# Changing a nanobody against a Natrinema cupin protein

Our target was a cupin domain-containing protein from Natrinema.

Target sequence: MTEPLVRRDDEIEYEPVEAADGLEKGVLIADDHGAPNFAIRRFVLAAGGEVPKHTNDVEHEQYVLAGEYTVGIGDEEHDVEAGDSLLIPAGTVHWYRNEGDEPGAFICAVPNGNDEIELLE

Starting nanobody sequence: QVQLQESGGGLEQAGDSLRLSCAASGLTVSTHAMGWFRQAPGKEREFVAYIMGRKGYTYYTNSVKGRFTISRDNAKNTVYLQMNSLKPEDTAVYYCARLKNADGMILINEADYWGQGTQVTVSS

Computed backbone of the complex, before any changes:
């Protein structure tokens, strides 16, 4: 039985995303906290930061919290800003670039899995 | 030990078709993101296509969309690239690869295992 949980903003530990430049990931609520179906993460993309072209085996729903930056989704580029919502379907190539002088930030929801390896097998 | 062995390259004329194969050992193609890259003379190696996940999501670079099809045969642990409507600019060494997986991020332009390559030459 999953217990109710509130995590405070200052309890969130951010870690660098090794494959990216200037991207940090904070897990807000995920299976480690007892959430069985999906995870919510918060990302901060530093000024001048970049996330290389990549794809994922699951969909991503995103909401922009702060800043302005560019997102490539498939063959299109989108300038996004706080308040925008994004859908990145599973298997879609995407990338991010923050050419501004302020940090960008977004919420990202993804389905849970047992782990990434089981998703592929 | 991971090994990727391409085959099926050759000399073709523009408009022809060719199927490349990539036999894998030491990894399971159905559980990894597998891709094809190519390197034309004097150019950098470039991404061509991938297939990944149980559902077999695919993606193609713009210059090959509609002409090339990536597929796999999980029982044979083999990835294929069906190349239709070949053009002289498709001339390159074609490499099979496993795309790098960085904590669920499948990086399109990076691979951690490569085959030795197979030459495809398309004359006009």

Every structure here was predicted, and every effect on binding was computed from those structures rather than measured.

## Mutant 1

Let's begin with two binder changes, Tyr50 to His and Ile108 to Tyr. Relative to the starting design, they were predicted to strongly disfavor complex formation. Tyr50 had hydrogen-bonded to the target's Thr55 and Gly91, while Ile108 lay against its Lys53, His54, Thr55 and Val93. The mutant had no reliable placement, so we can only infer that a shorter ring lost its reach, or that a bulky one crowded the patch.

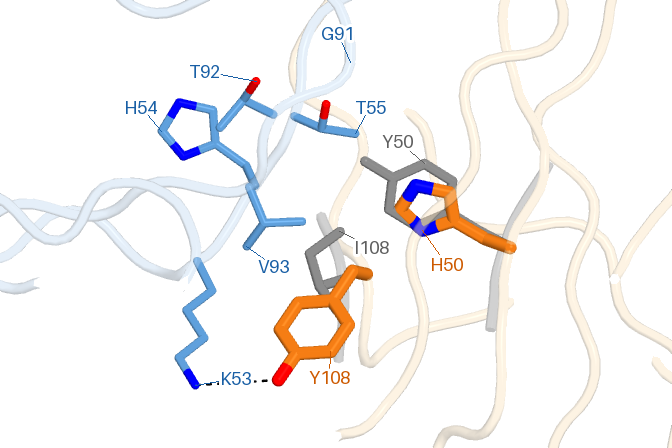
Tyr50 to His and Ile108 to Tyr, with old side chains in gray, new ones in orange, and target residues including Lys53, Thr55 and Val93 in blue. These views use one predicted model apiece and draw its polar contacts as dashes; the text counts only contacts that most of the models share.

## Mutant 2

For Tyr59 to Phe, Ile106 to Asp and Leu107 to Gln, the computed verdict was severe impairment. The original residues had rested on the target's Val93, Thr55 and Ala19, respectively. No convincing complex emerged. Perhaps making two hydrophobic CDR3 residues polar was costly, since polar groups must shed water to enter an interface.

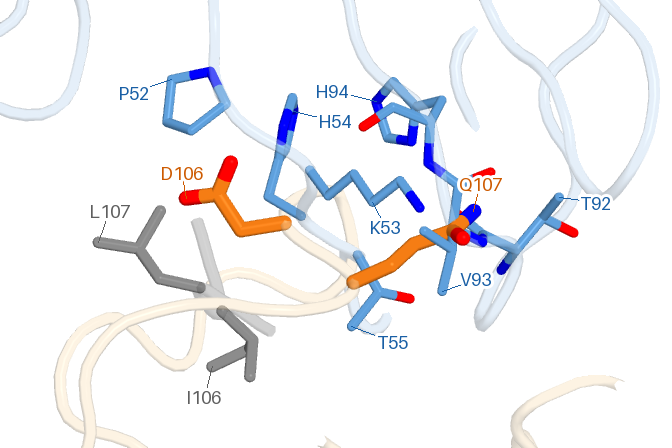
Ile106 to Asp and Leu107 to Gln, overlaid on the earlier pose near target Lys53, His54 and Thr55.

## Mutant 3

Ser30 to Asn with Asp103 to Glu was expected to leave binding about as it was. Position 30, in CDR1, made no lasting contact either way. Glutamate kept the charge at 103 but lost the salt bridge to target Lys25, which suggests that the bridge was worth little. The starting design stayed.

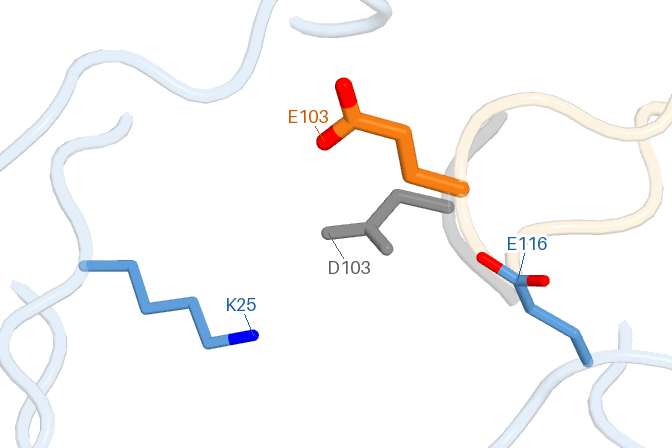
Asp103 to Glu, with target Lys25 and Glu116.

## Mutant 4

Ser30 to Asp, Tyr59 to Thr and Ile106 to Arg were highly unfavorable for predicted binding. Ile106 had held target Thr55 through both packing and a backbone hydrogen bond. A long, charged arginine may have fitted poorly there, and threonine at 59 may have fallen short of target Val93, but the model was too uncertain to say.

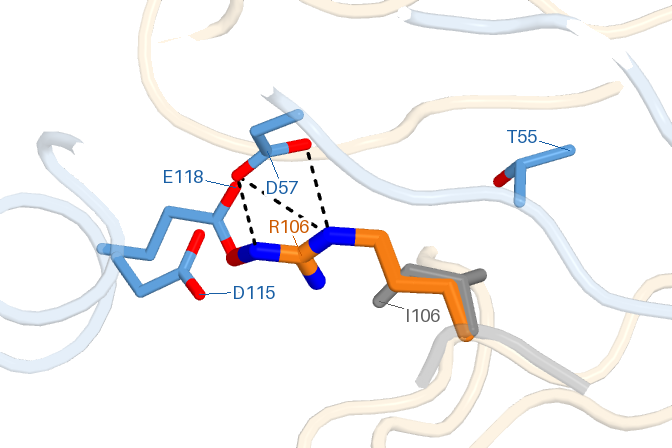
Ile106 to Arg, with target Thr55, Asp57, Asp115 and Glu118.

## Mutant 5

With Arg54 to Glu, Tyr59 to Trp and Ile108 to Val, predicted binding came out stronger than for the starting design. Consider position 59 in CDR2: tyrosine had covered only target Val93, whereas the broader tryptophan also reached Gly74 and Thr92.

The other changes gave up contacts. Glu54 lost arginine's hydrogen bond to the target's Glu118 backbone and merely grazed its Asp57, while Val108 no longer reached target Thr55. That made tryptophan the likeliest contributor, although it wasn't tested alone. All three changes were carried forward.

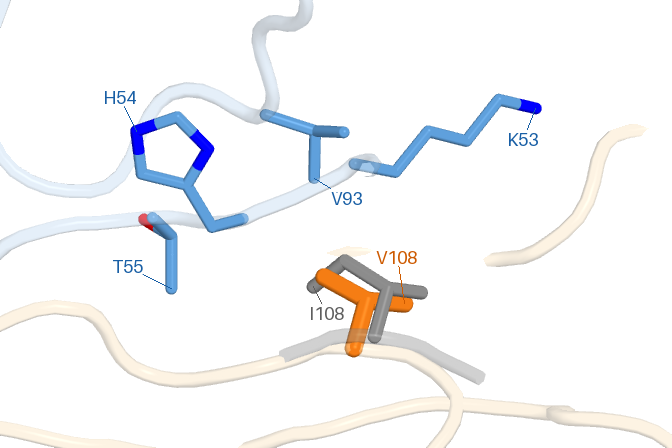
Ile108 to Val, with target Lys53, His54, Thr55 and Val93.

## Mutant 6

With Thr31 to Gln, Leu107 to Ile and Tyr113 to Trp built in, the target was predicted to find the binder a looser partner than the best design so far. Gln31 made fuller contact with target Ile117, Ile107 still met target Ala19, and position 113 stayed out of the interface. Those contacts didn't explain the loss.

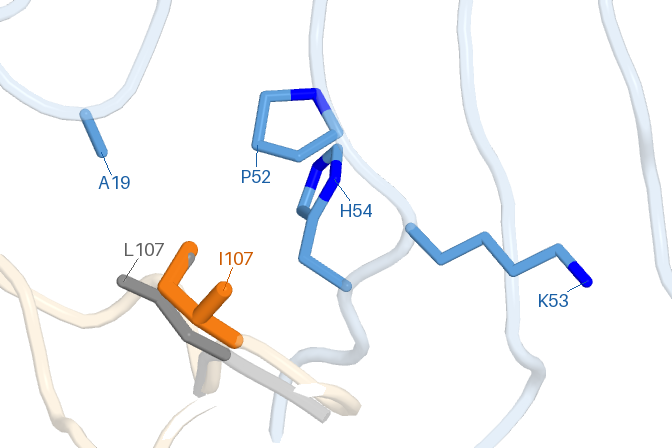
Leu107 to Ile, with target Ala19, Pro52, Lys53 and His54.

## Mutant 7

Relative to the best design so far, Ala33 to Val, Arg98 to Val and Met105 to Thr seemed to strongly disfavor the modelled complex. Met105 had stretched across the target's Ala19 and His54, a span that short threonine probably couldn't cover. Ala33 and Arg98 had little or no target contact, but may have supported the binder's loops. Without a trustworthy pose, both explanations stayed open.

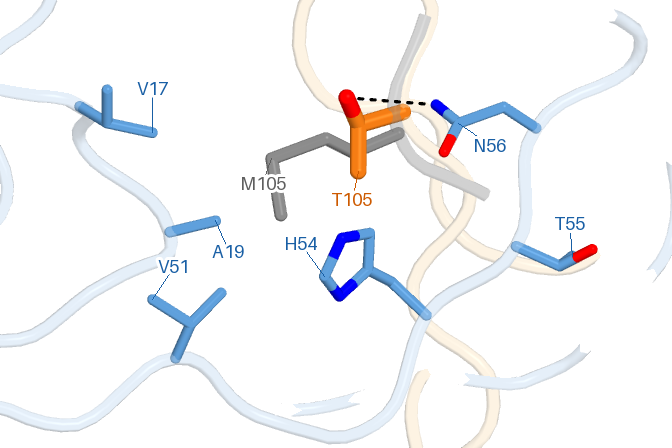
Met105 to Thr, with target residues including Ala19, Val51 and His54.

## Mutant 8

When Trp59 to Met, Asn101 to Ile and Leu107 to Val were introduced, the predicted verdict was a large impairment. The binder found no dependable position. Plausibly, flexible methionine couldn't replace the flat ring over the target's Gly74, Thr92 and Val93, and valine was too short for its Ala19. Asn101 had only brushed target Ile117.

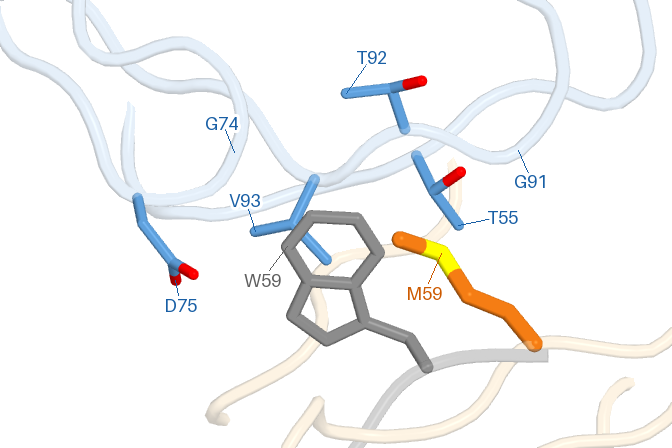
Trp59 to Met, with target residues including Gly74, Thr92 and Val93.

## Mutant 9

Thr31 to Asp, Trp59 to Tyr and Val108 to Ile were expected to weaken binding. Restoring tyrosine shrank that residue's footprint to target Val93 alone, again pointing to the value of the larger ring. Asp31 also lost a faint contact with target Ile117, while Ile108 made the same contacts as valine.

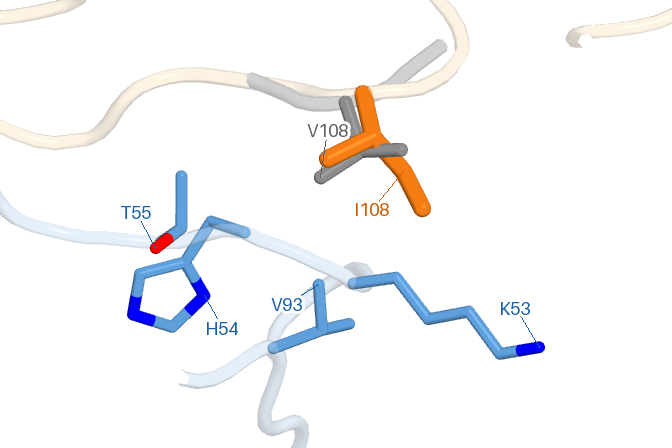
Val108 to Ile, with target Lys53, His54, Thr55 and Val93.

## Mutant 10

Gly56 to Ala, Asn101 to Leu and Val108 to Ile were favorable for predicted binding. The changed residues themselves told us little: Ala56 had no stable contact, Leu101 just skimmed target Glu118, and Ile108 kept valine's partners.

But notice what happened nearby. The binder's Asp103 now lay against target Val17 and hydrogen-bonded to the backbone of Glu18 and Ala19, while its Leu107 eased away from target Ala19. CDR3 may have settled differently, though no single change can take the credit. This became the best design so far.

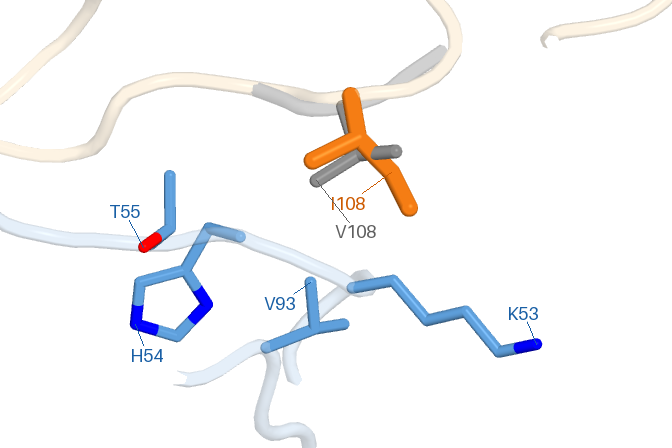
Val108 to Ile, beside the target's Lys53, His54, Thr55 and Val93.

## Mutant 11

With Trp59 to His and Leu107 to Glu, computed binding came out far weaker than for the best design so far. Histidine offered less surface to the target's Gly74, Thr92 and Val93. Glutamate put a charge where leucine had lightly touched the target's Ala19 and Pro52 through His54. Either could have hurt, and there was no credible pose to decide between them.

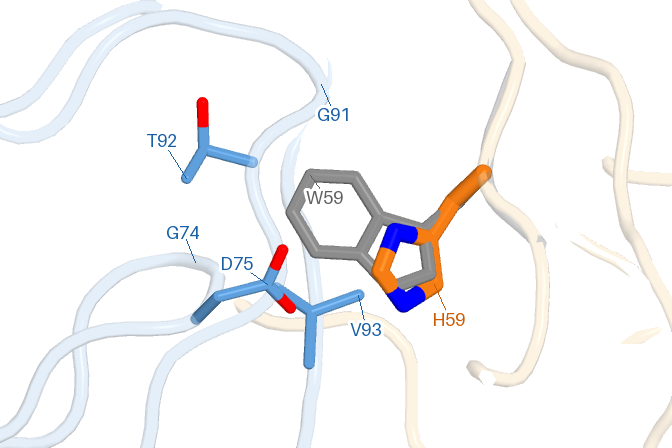
Trp59 to His, overlaid on the earlier pose near target Gly74, Thr92 and Val93.

## Mutant 12

Once given Trp59 to Met and Ile106 to Thr, the binder was predicted to be a much looser partner. This time we could see what went missing. Met59 retained only target Val93. Thr106 kept its backbone hydrogen bond and packing with target Thr55, but both it and the binder's Met52 lost contact with target Ile117. Apparently, backbone pairing wasn't enough without the surrounding hydrophobic contact.

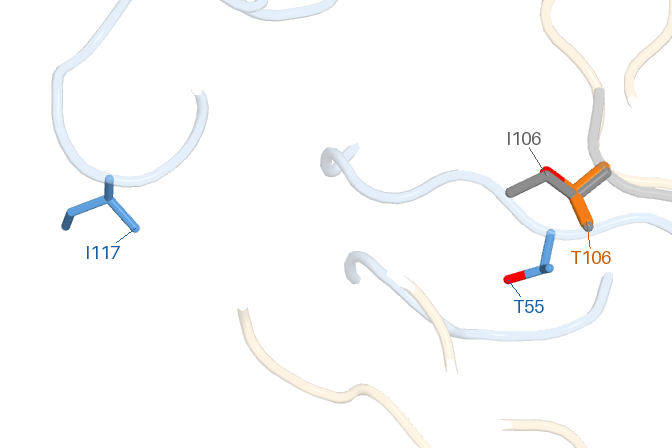
Ile106 to Thr, with target Thr55 and Ile117.

## Mutant 13

Against the best design so far, Ala33 to Ser, Leu101 to Lys and Asp103 to Pro were predicted to greatly disfavor complex formation. Proline, with neither a carboxylate nor a backbone NH, lost the hydrogen bonds to target Glu18 and Ala19, along with the Val17 contact. Lys101 only grazed the target, Ser33 had no steady partner, and the binder's Met52 and Ile106 came off target Ile117. The disturbance seemed to spread beyond the changed sites.

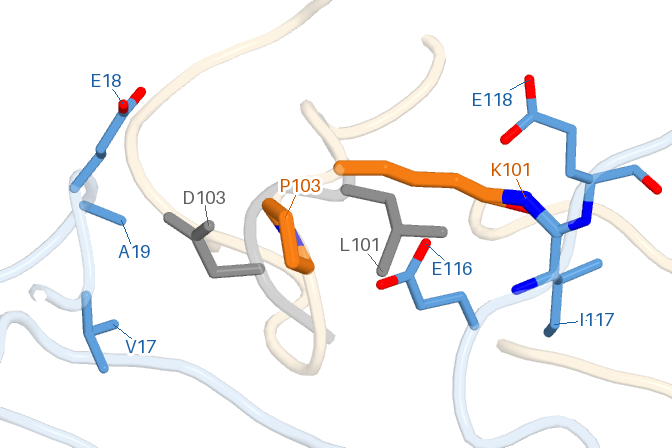
Asp103 to Pro and Leu101 to Lys, with target Val17 through Ala19 and Glu116 through Glu118.

## Mutant 14

For Tyr50 to Asn, Leu101 to Asp and Ile106 to Leu, the modelled verdict was a major impairment. Asn50 scarcely reached target Thr55 and lost Gly91 and Val93. Asp101 made no lasting contact, and Leu106 held target Thr55 but not Ile117. The binder's Asp103 regained its salt bridge to target Lys25 while losing Val17 and Glu18. That bridge and some new packing elsewhere apparently couldn't offset the losses.

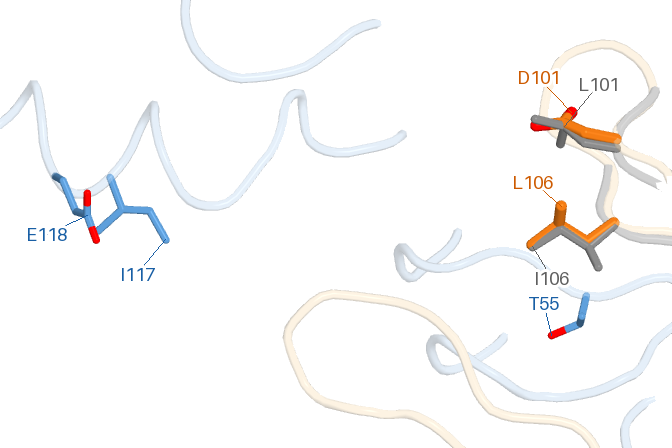
Ile106 to Leu and Leu101 to Asp, with target Thr55, Ile117 and Glu118.

## Mutant 15

Ala102 to Pro, Asp103 to Trp and Ile108 to Ala were expected to weaken binding sharply. With no well-defined complex, we have to reason from the old contacts. Proline may have constrained CDR3, tryptophan replaced a small hydrogen-bonding partner of target Glu18 and Ala19, and alanine left little to cover target Lys53, His54 and Val93.

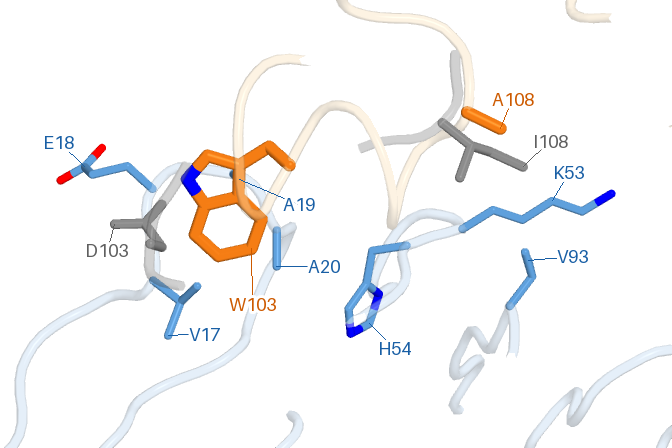
Asp103 to Trp and Ile108 to Ala, overlaid on the earlier pose near target Glu18, Ala19, Lys53 and Val93.

## Mutant 16

Tyr50 to Phe with Ala102 to Thr was roughly neutral for predicted binding. Phenylalanine gave up the hydrogen bonds to target Thr55 and Gly91, yet its ring stayed against Thr55 and Val93. Thr102, like alanine, only brushed target Ala19, and the binder's Leu101, Leu107 and Ile108 each gained packing. The hydroxyl thus looked dispensable, but neither change was kept.

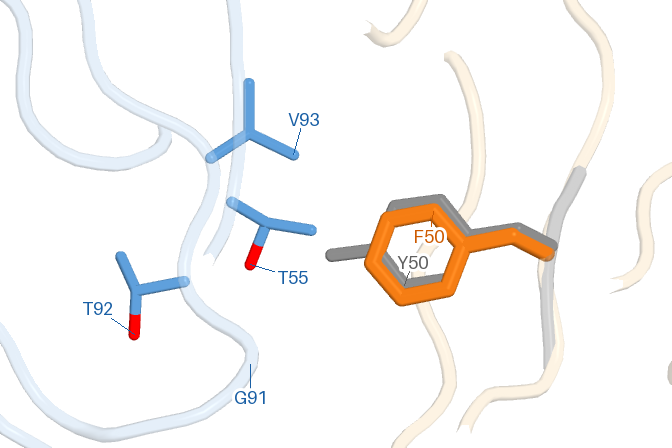
Tyr50 to Phe, with target Thr55, Gly91, Thr92 and Val93.

## Mutant 17

With Tyr50 to Phe and Asn109 to Glu, predicted binding came out stronger than for the best design so far. Phe50 again kept the ring contacts, although the binder's Met52 lost target Ile117. Glu109 came within light contact of target Lys53, where asparagine had had no steady partner. Since the previous mutant also carried Phe50, attraction between these opposite charges is a reasonable guess, though no salt bridge appeared. Both changes were kept.

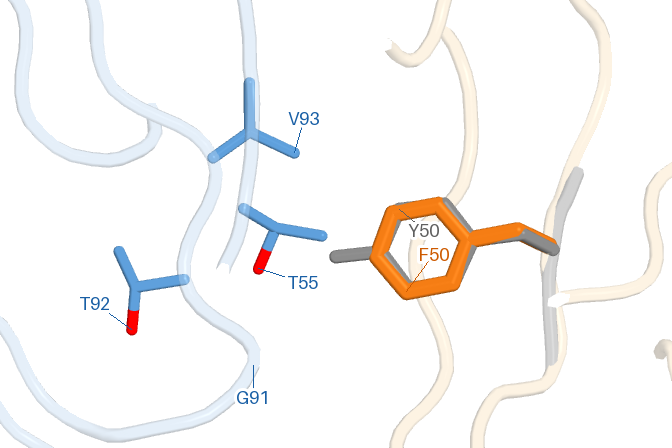
Tyr50 to Phe, beside the target's Thr55, Gly91, Thr92 and Val93.

## What the predictions favored

Mutant 17 was the best overall, with far better predicted binding than the start. It carried Tyr50 to Phe, Arg54 to Glu, Gly56 to Ala, Tyr59 to Trp, Asn101 to Leu and Asn109 to Glu, with position 108 back at isoleucine.

Final sequence: QVQLQESGGGLEQAGDSLRLSCAASGLTVSTHAMGWFRQAPGKEREFVAFIMGEKAYTWYTNSVKGRFTISRDNAKNTVYLQMNSLKPEDTAVYYCARLKLADGMILIEEADYWGQGTQVTVSS

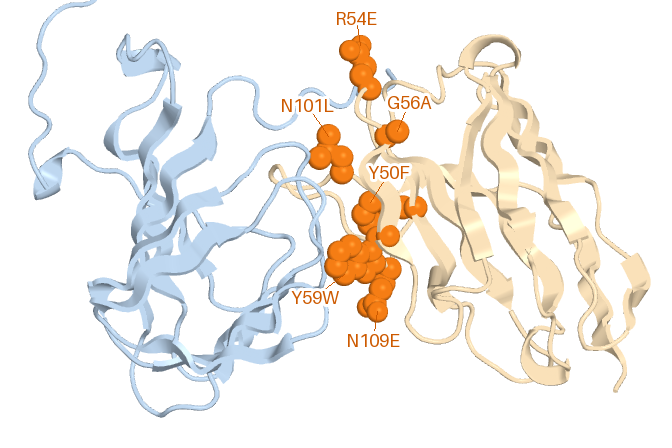
The whole final complex, with the target in pale blue, the binder in pale orange, and side chains that differ from the start as orange spheres.

So what did this target want? Because changes always came in groups, these preferences are inferences. The predictions favored a CDR3 that paired its backbone with the target's Lys53 and Thr55 and supplied hydrophobic side chains: methionine at 105, isoleucine at 106, leucine at 107, and isoleucine or valine at 108. Aspartate at 103 suited the target's Val17 through Ala19. In the final complex, the binder's Leu101 also met target Leu119, and its Thr31 and His32 held target Glu118.

In CDR2, the predictions favored phenylalanine or tyrosine at 50, over target Thr55 and Val93, and tryptophan at 59, over target Gly74, Thr92 and Val93. Packing by the binder's Met52 and Tyr57 persisted, as did the salt bridge from its Lys65 to target Asp75, but those positions were never varied. At the edge, glutamate at 109 may have helped near target Lys53.

And what was best avoided? The predictions went against mutants with smaller side chains at 59, histidine or asparagine at 50, polar or charged residues at 105 through 107, a charge at 101, proline or tryptophan at 103, or anything much larger or smaller than isoleucine at 108.